User: How does a minibinder grip a site where exposed hydrophobic side chains lie among charged ones? The target is an RpiB/LacA/LacB family sugar-phosphate isomerase.

Target sequence: MVIILGADHGGYHLKEDLVKYFESQSIPFLDFSAPELDPKDDYPPIAFRVGEEVVKKNAKGILICGSGIGISIAANKVRGVRAAPLKSVTEVILARLHNDLNILCFNGLEFEKEAEEALLKGNYQNLLSLKPRKRTGHEVIPLVEAFLNTPFEGGRHQKRVSYIENYEKS

Starting binder: MKIKKNRYGVSISATYKGYRYFIFIMPDGTIIVRVNRRKPPQYIFKLANIDYDDKKFLEKLAKKLIKEIEKEEKKKKK

Reply: It has to cover the nonpolar surface while leaving polar groups with partners or access to water. Every structure and binding effect here is inferred by computation, not observed.

At the start, the binder's Y8, F24 and M26 gather around target P28, while I32 and I44 rest on target L30. R7 hydrogen-bonds to target N149, and R34 forms a salt bridge with target E23. Residues belong to the binder unless marked as the target's.

User: Is the combination Y8→T, R34→M and P40→H neutral for binding?

Reply: No, it is predicted to be very detrimental. Before the change, loop residue Y8 covers target I27 and P28, R34 pairs with target E23, and P40 has no stable contact. The mutant cannot be placed reliably. Losing a ring and a charge may both matter, but their effects are not separated.

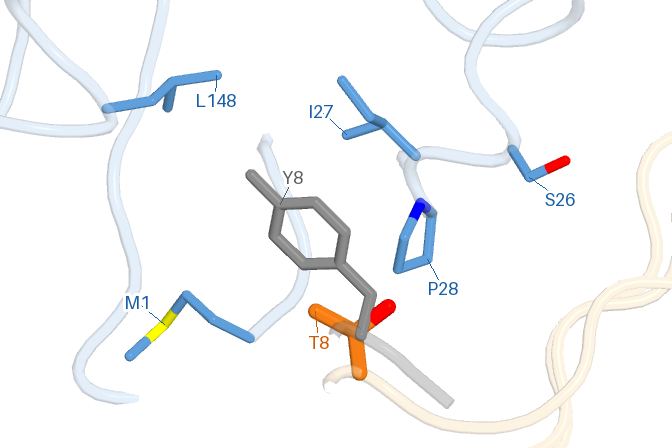
Y8→T near target I27 and P28, with the old side chain gray, the new one orange and target residues blue. The close-ups each come from a single predicted structure, whose polar contacts are dashed; only those that persist from model to model count as bonds in the text.

User: Would a mutant with N6→D, R34→F and Q42→Y be preferred over the running best?

Reply: No, the starting design is expected to bind far better. Its N6 and Q42 hydrogen-bond to the target backbone, and the mutant replaces both amides along with the charge of R34. No dependable binding geometry emerges, so the cause stays uncertain.

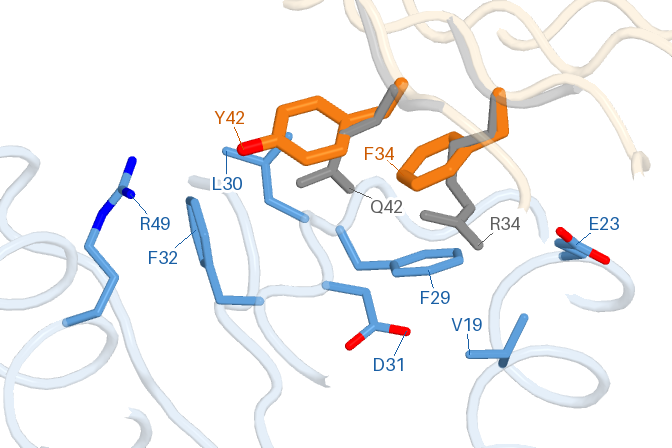
R34→F and Q42→Y, overlaid on the earlier design's pose, near target E23, F29, L30 and D31.

User: Rate F22→R as positive, negative or null for affinity.

Reply: Negative, by prediction. F22, on strand 3, lies against target E23. Arginine keeps that contact and adds a salt bridge, but R34 loses its own bridge to that glutamate, and S11 lets go of target S26. The new ion pair seems merely to replace an existing one.

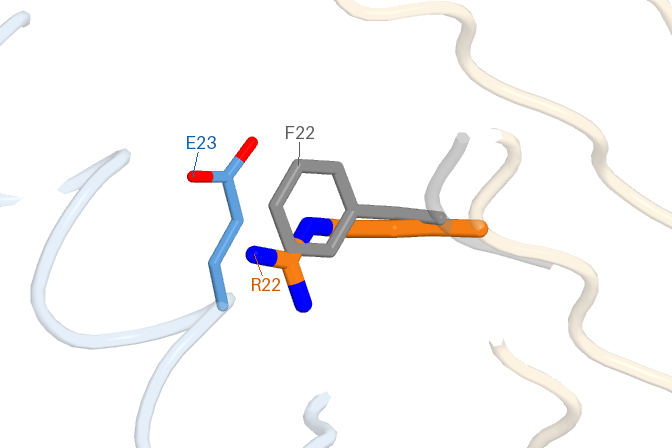
F22→R beside target E23.

User: Is T30→E a neutral change?

Reply: No, it is computed to be beneficial, and this mutant becomes the running best. T30, on strand 4, has no lasting contact, whereas glutamate reaches target K57 and forms a salt bridge. Elsewhere, R38 gains a bridge to target E36 as R34 loses its bridge to target E23. Engaging an unused target charge plausibly explains the gain.

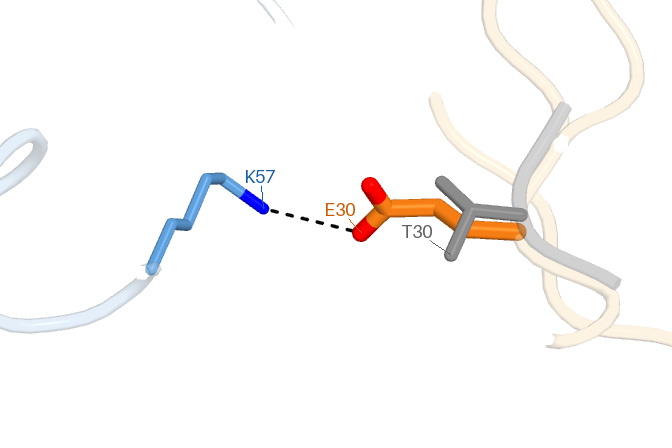
T30→E beside target K57.

User: Would R7→Y, S11→N and E30→D together engage the target better?

Reply: No, the running best is predicted to bind much better. N11 preserves the hydrogen bond to target S26, but Y7 loses the one to target N149. D30 no longer pairs with target K57, probably because aspartate is one carbon shorter. The R38 bridge also goes, though that of R34 returns.

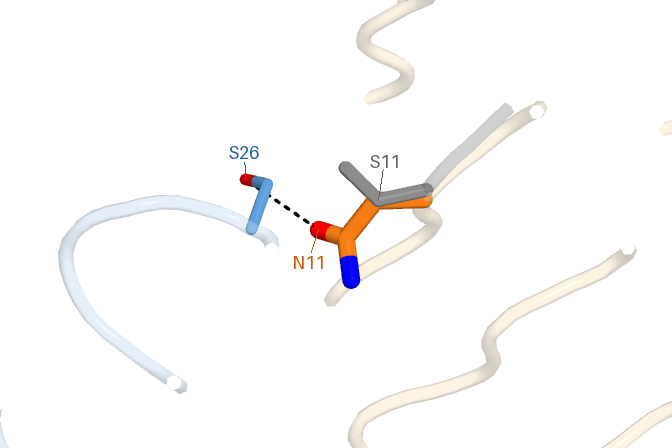
S11→N beside target S26.

User: How do R7→H, R38→E and K39→L rate for affinity?

Reply: Strongly negative in the model. These loop substitutions remove the hydrogen bond to target N149 and the bridges from R38 and K39 to target E36, although L39 still touches target P35. Replacing two cations with an acid and a hydrocarbon probably suits this acidic spot poorly.

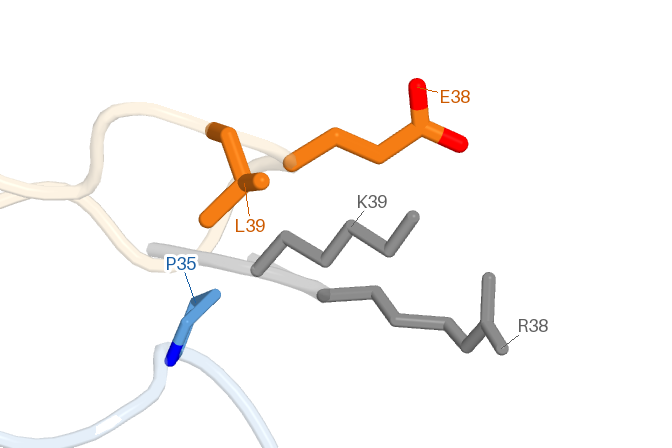
K39→L and R38→E with target P35, the old binder overlaid on the new pose.

User: Do N6→Q, E30→A, K39→R and Q42→S leave binding unchanged?

Reply: No, the predicted loss is large, and the mutant has no trustworthy placement. Alanine cannot replace E30's bridge to target K57, and serine may be too short for Q42's bond to the backbone of target D31. N6 and K39 also make contacts in the running best, so any of the four could contribute.

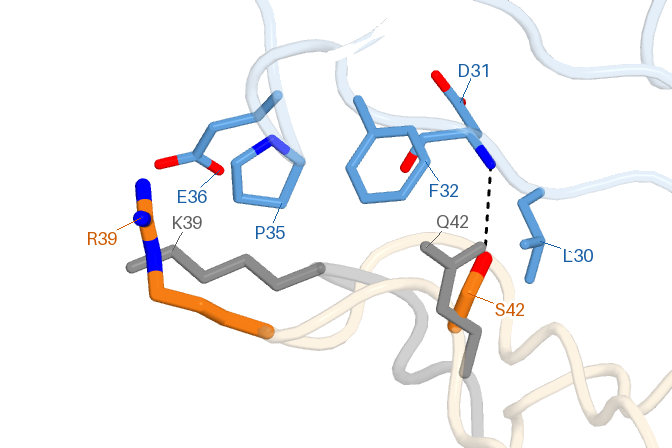
Q42→S and K39→R near target L30, D31, P35 and E36.

User: Would F22→L be preferred over the running best?

Reply: No, the running best is expected to bind better. Leucine still lies against target E23, and R34 regains its bridge there, but R38 loses target E36. Since arginine also falls short, the flat phenyl ring may fit position 22 better than either.

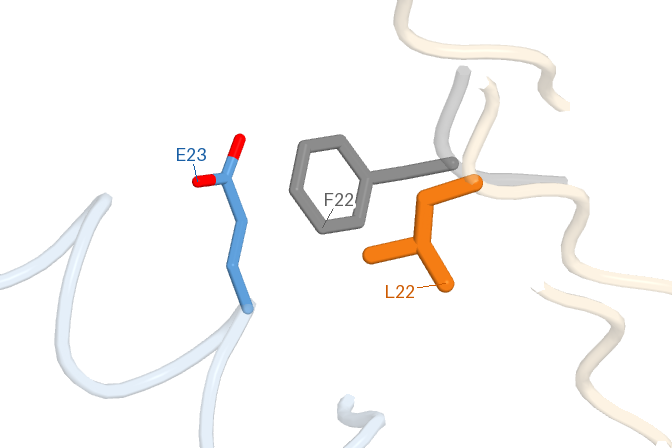
F22→L beside target E23.

User: Positive, negative or null for Y8→F, F22→Y and F24→W?

Reply: Very negative, as modelled. F8 and Y22 keep their predecessors' contacts. W24 trades target S26 for target F29, and S11 loses its hydrogen bond to target S26. These modest shifts do not explain so large a drop.

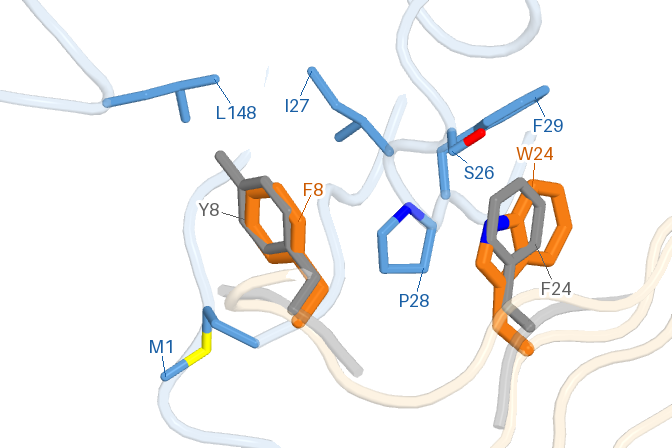
Y8→F and F24→W around target I27, P28 and F29.

User: Are F24→L, M26→I and P40→A neutral together?

Reply: No, they are predicted to be highly detrimental. On strand 3, L24 loses target I27 while I26 adds target V2. A40 gives up a glancing contact with target P35, and neighboring K39 loses its bridge to target E36. Reduced coverage and a looser loop could outweigh the polar contacts that N6 and R34 regain.

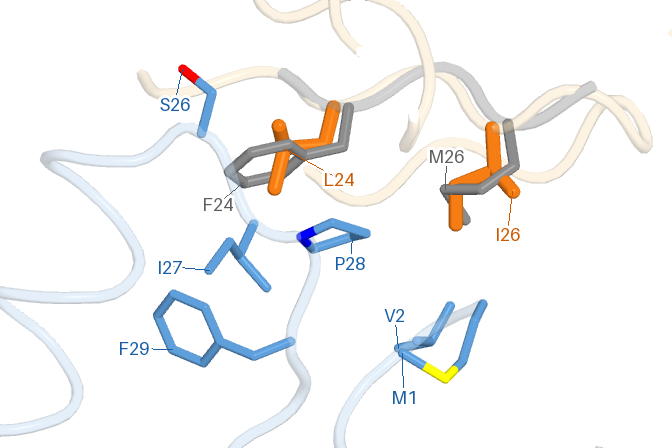
F24→L and M26→I near target V2, I27 and P28.

User: Would the I32→S mutant be the better binder?

Reply: No, the predictions favor the running best by far. I32, on strand 4, sits against target V2 and L30, while serine only grazes target F29 and L30. Other contacts rearrange, with gains for R7 and Y8 and losses for S11, F24 and K39. A small polar side chain probably leaves this hydrophobic patch poorly covered.

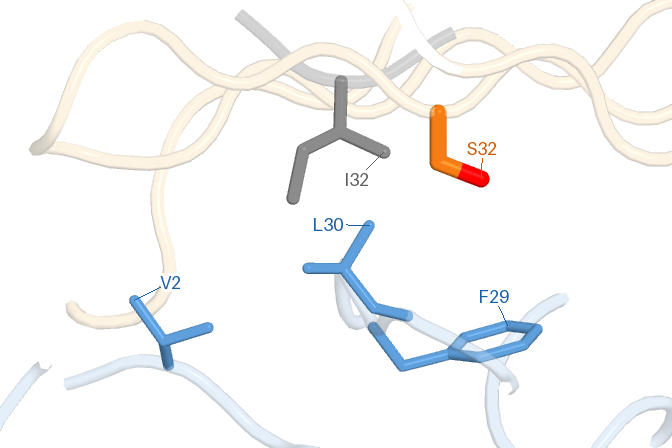
I32→S near target V2, F29 and L30.

User: Rate F24→Y, N36→K and N49→G for affinity.

Reply: Positive, by prediction, and all three join E30 in the running best. Y24 keeps the ring's contacts with target S26, I27 and P28. K36 turns an idle loop position into a salt bridge with target E23. Position 49 has no stable contact either way, and S11 loses its hydrogen bond. The new bridge is a plausible contributor, but is not tested alone.

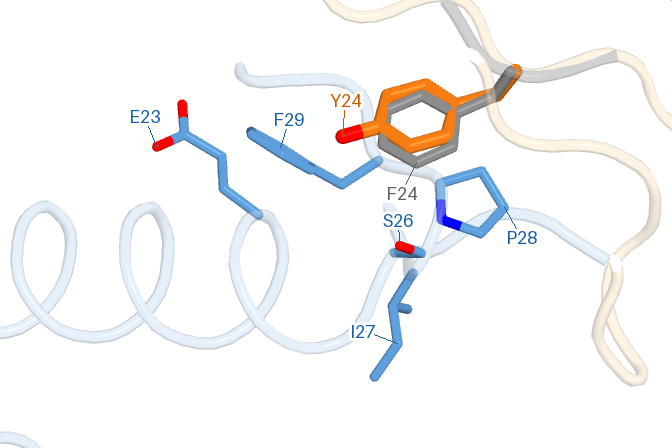
F24→Y near target S26, I27 and P28.

User: Is S11→V neutral as far as binding goes?

Reply: No, it is computed to be detrimental. S11, on strand 2, now only brushes target S26, and valine makes fuller contact. Nothing else changes, so the contacts leave the loss unexplained.

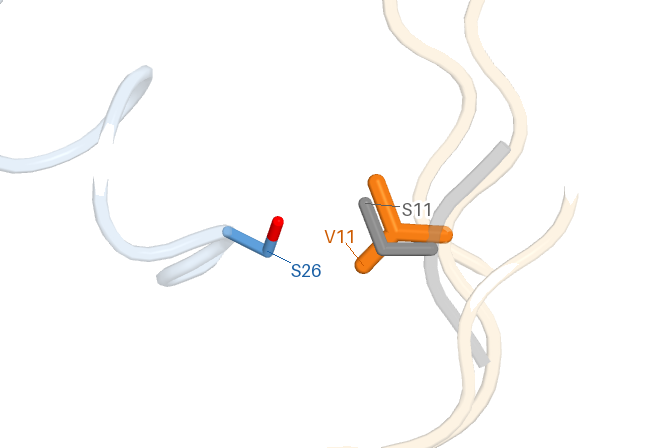
S11→V beside target S26.

User: Would R7→G, Y24→F, K36→R and Q42→K be preferred over the running best?

Reply: No, the running best is modelled as binding far better. F24 keeps its packing, R36 still bridges to target E23, and K42 retains the backbone bond while adding target F32. S11 and R34 regain polar contacts. However, G7 loses target N149 and Y8 slips off target M1, which suggests, without proving, that this loop matters.

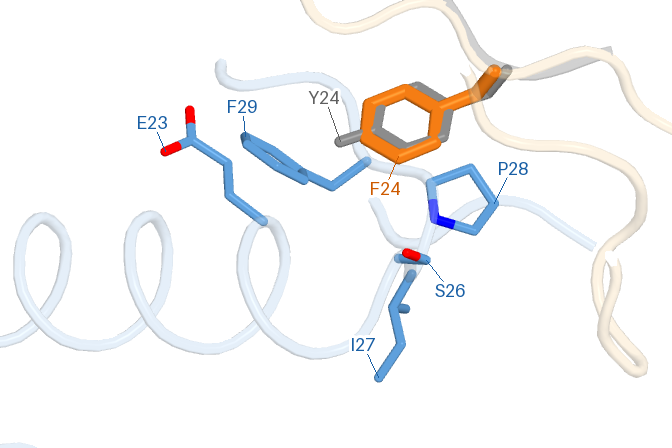
Y24→F near target S26, I27 and P28.

User: Is R34→F positive, negative or null?

Reply: Strongly negative for predicted affinity. Both side chains lie against target F29 from strand 4, and F22 now touches it too, but R38 loses its bridge to target E36. Arginine's charge may suit this acidic neighborhood even without a direct salt bridge.

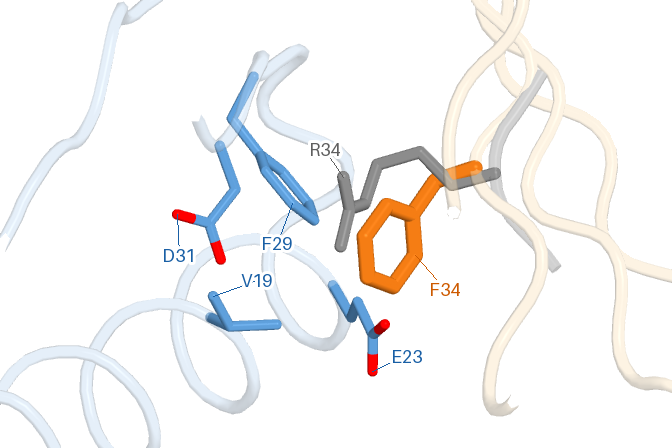
R34→F among target V19, E23, F29 and D31.

User: Is K4→F a neutral substitution?

Reply: No, it is expected to weaken binding. K4, on strand 1, skims target S26, while phenylalanine settles against it. No contact is lost, so the reason is unclear.

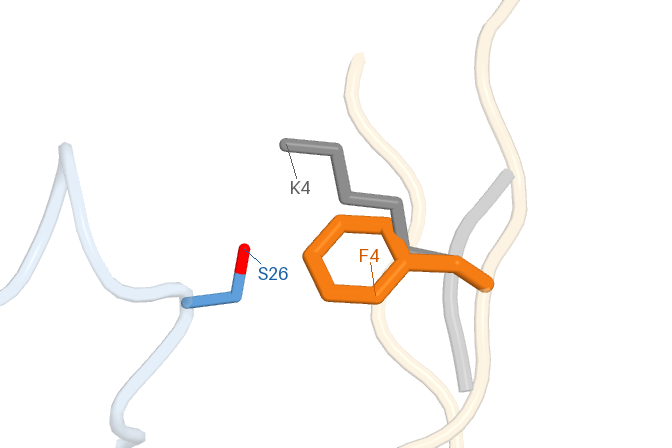
K4→F beside target S26.

User: Would K4→V, S11→T, S13→T and I44→V together be preferred?

Reply: Yes, this mutant is predicted to bind better, and all four are kept. V4 and T11 turn faint contacts with target S26 into packing, V44 still covers target L30, and position 13 stays unengaged. N6 gains a hydrogen bond to the backbone of target Q25, and Y24 reaches target F29. Beta-branched residues favor strands, but S11→V alone does worse, so branching cannot be the whole explanation.

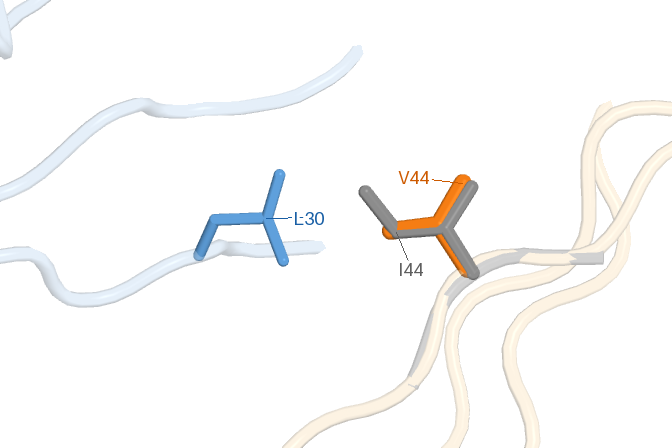
I44→V beside target L30.

User: Which design is best overall, and what does this target want?

Reply: The design carrying K4→V, S11→T, S13→T, F24→Y, T30→E, N36→K, I44→V and N49→G is best, with a confidently modelled interface and far better predicted binding than the start.

Final binder: MKIVKNRYGVTITATYKGYRYFIYIMPDGEIIVRVKRRKPPQYVFKLAGIDYDDKKFLEKLAKKLIKEIEKEEKKKKK

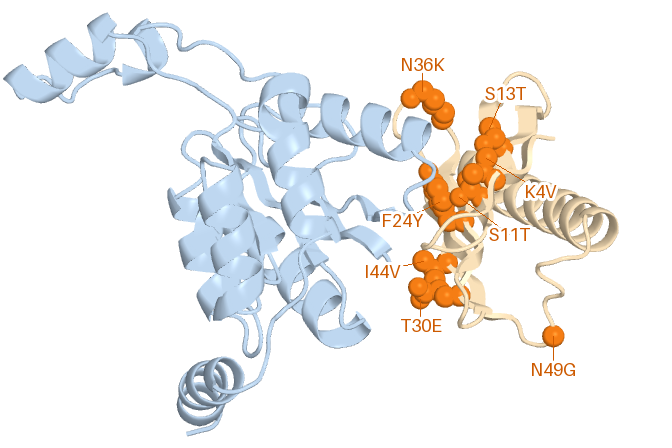
The final complex, with the target pale blue, the binder pale orange and side chains changed from the start as orange spheres.

The predictions favor a hydrophobic center, with I32 on target V2 and L30, V44 on target L30, and Y8, Y24 and M26 around target P28. F22 lies against target E23, and compact V4 and T11 meet target S26.

Around that center, they favor complementary charges: E30 for target K57, K36 for target E23, and R38 and K39 for target E36, with R34 resting on target F29. N6, R7 and Q42 supply hydrogen bonds. Single substitutions give the clearest support for F22, E30, I32 and R34, while most other preferences rest on grouped changes.

The predictions disfavor serine at 32, phenylalanine at 4 or 34, valine at 11, and leucine or arginine at 22. More tentatively, they argue against shortening E30 or removing the positive charges of R7, R38 and K39.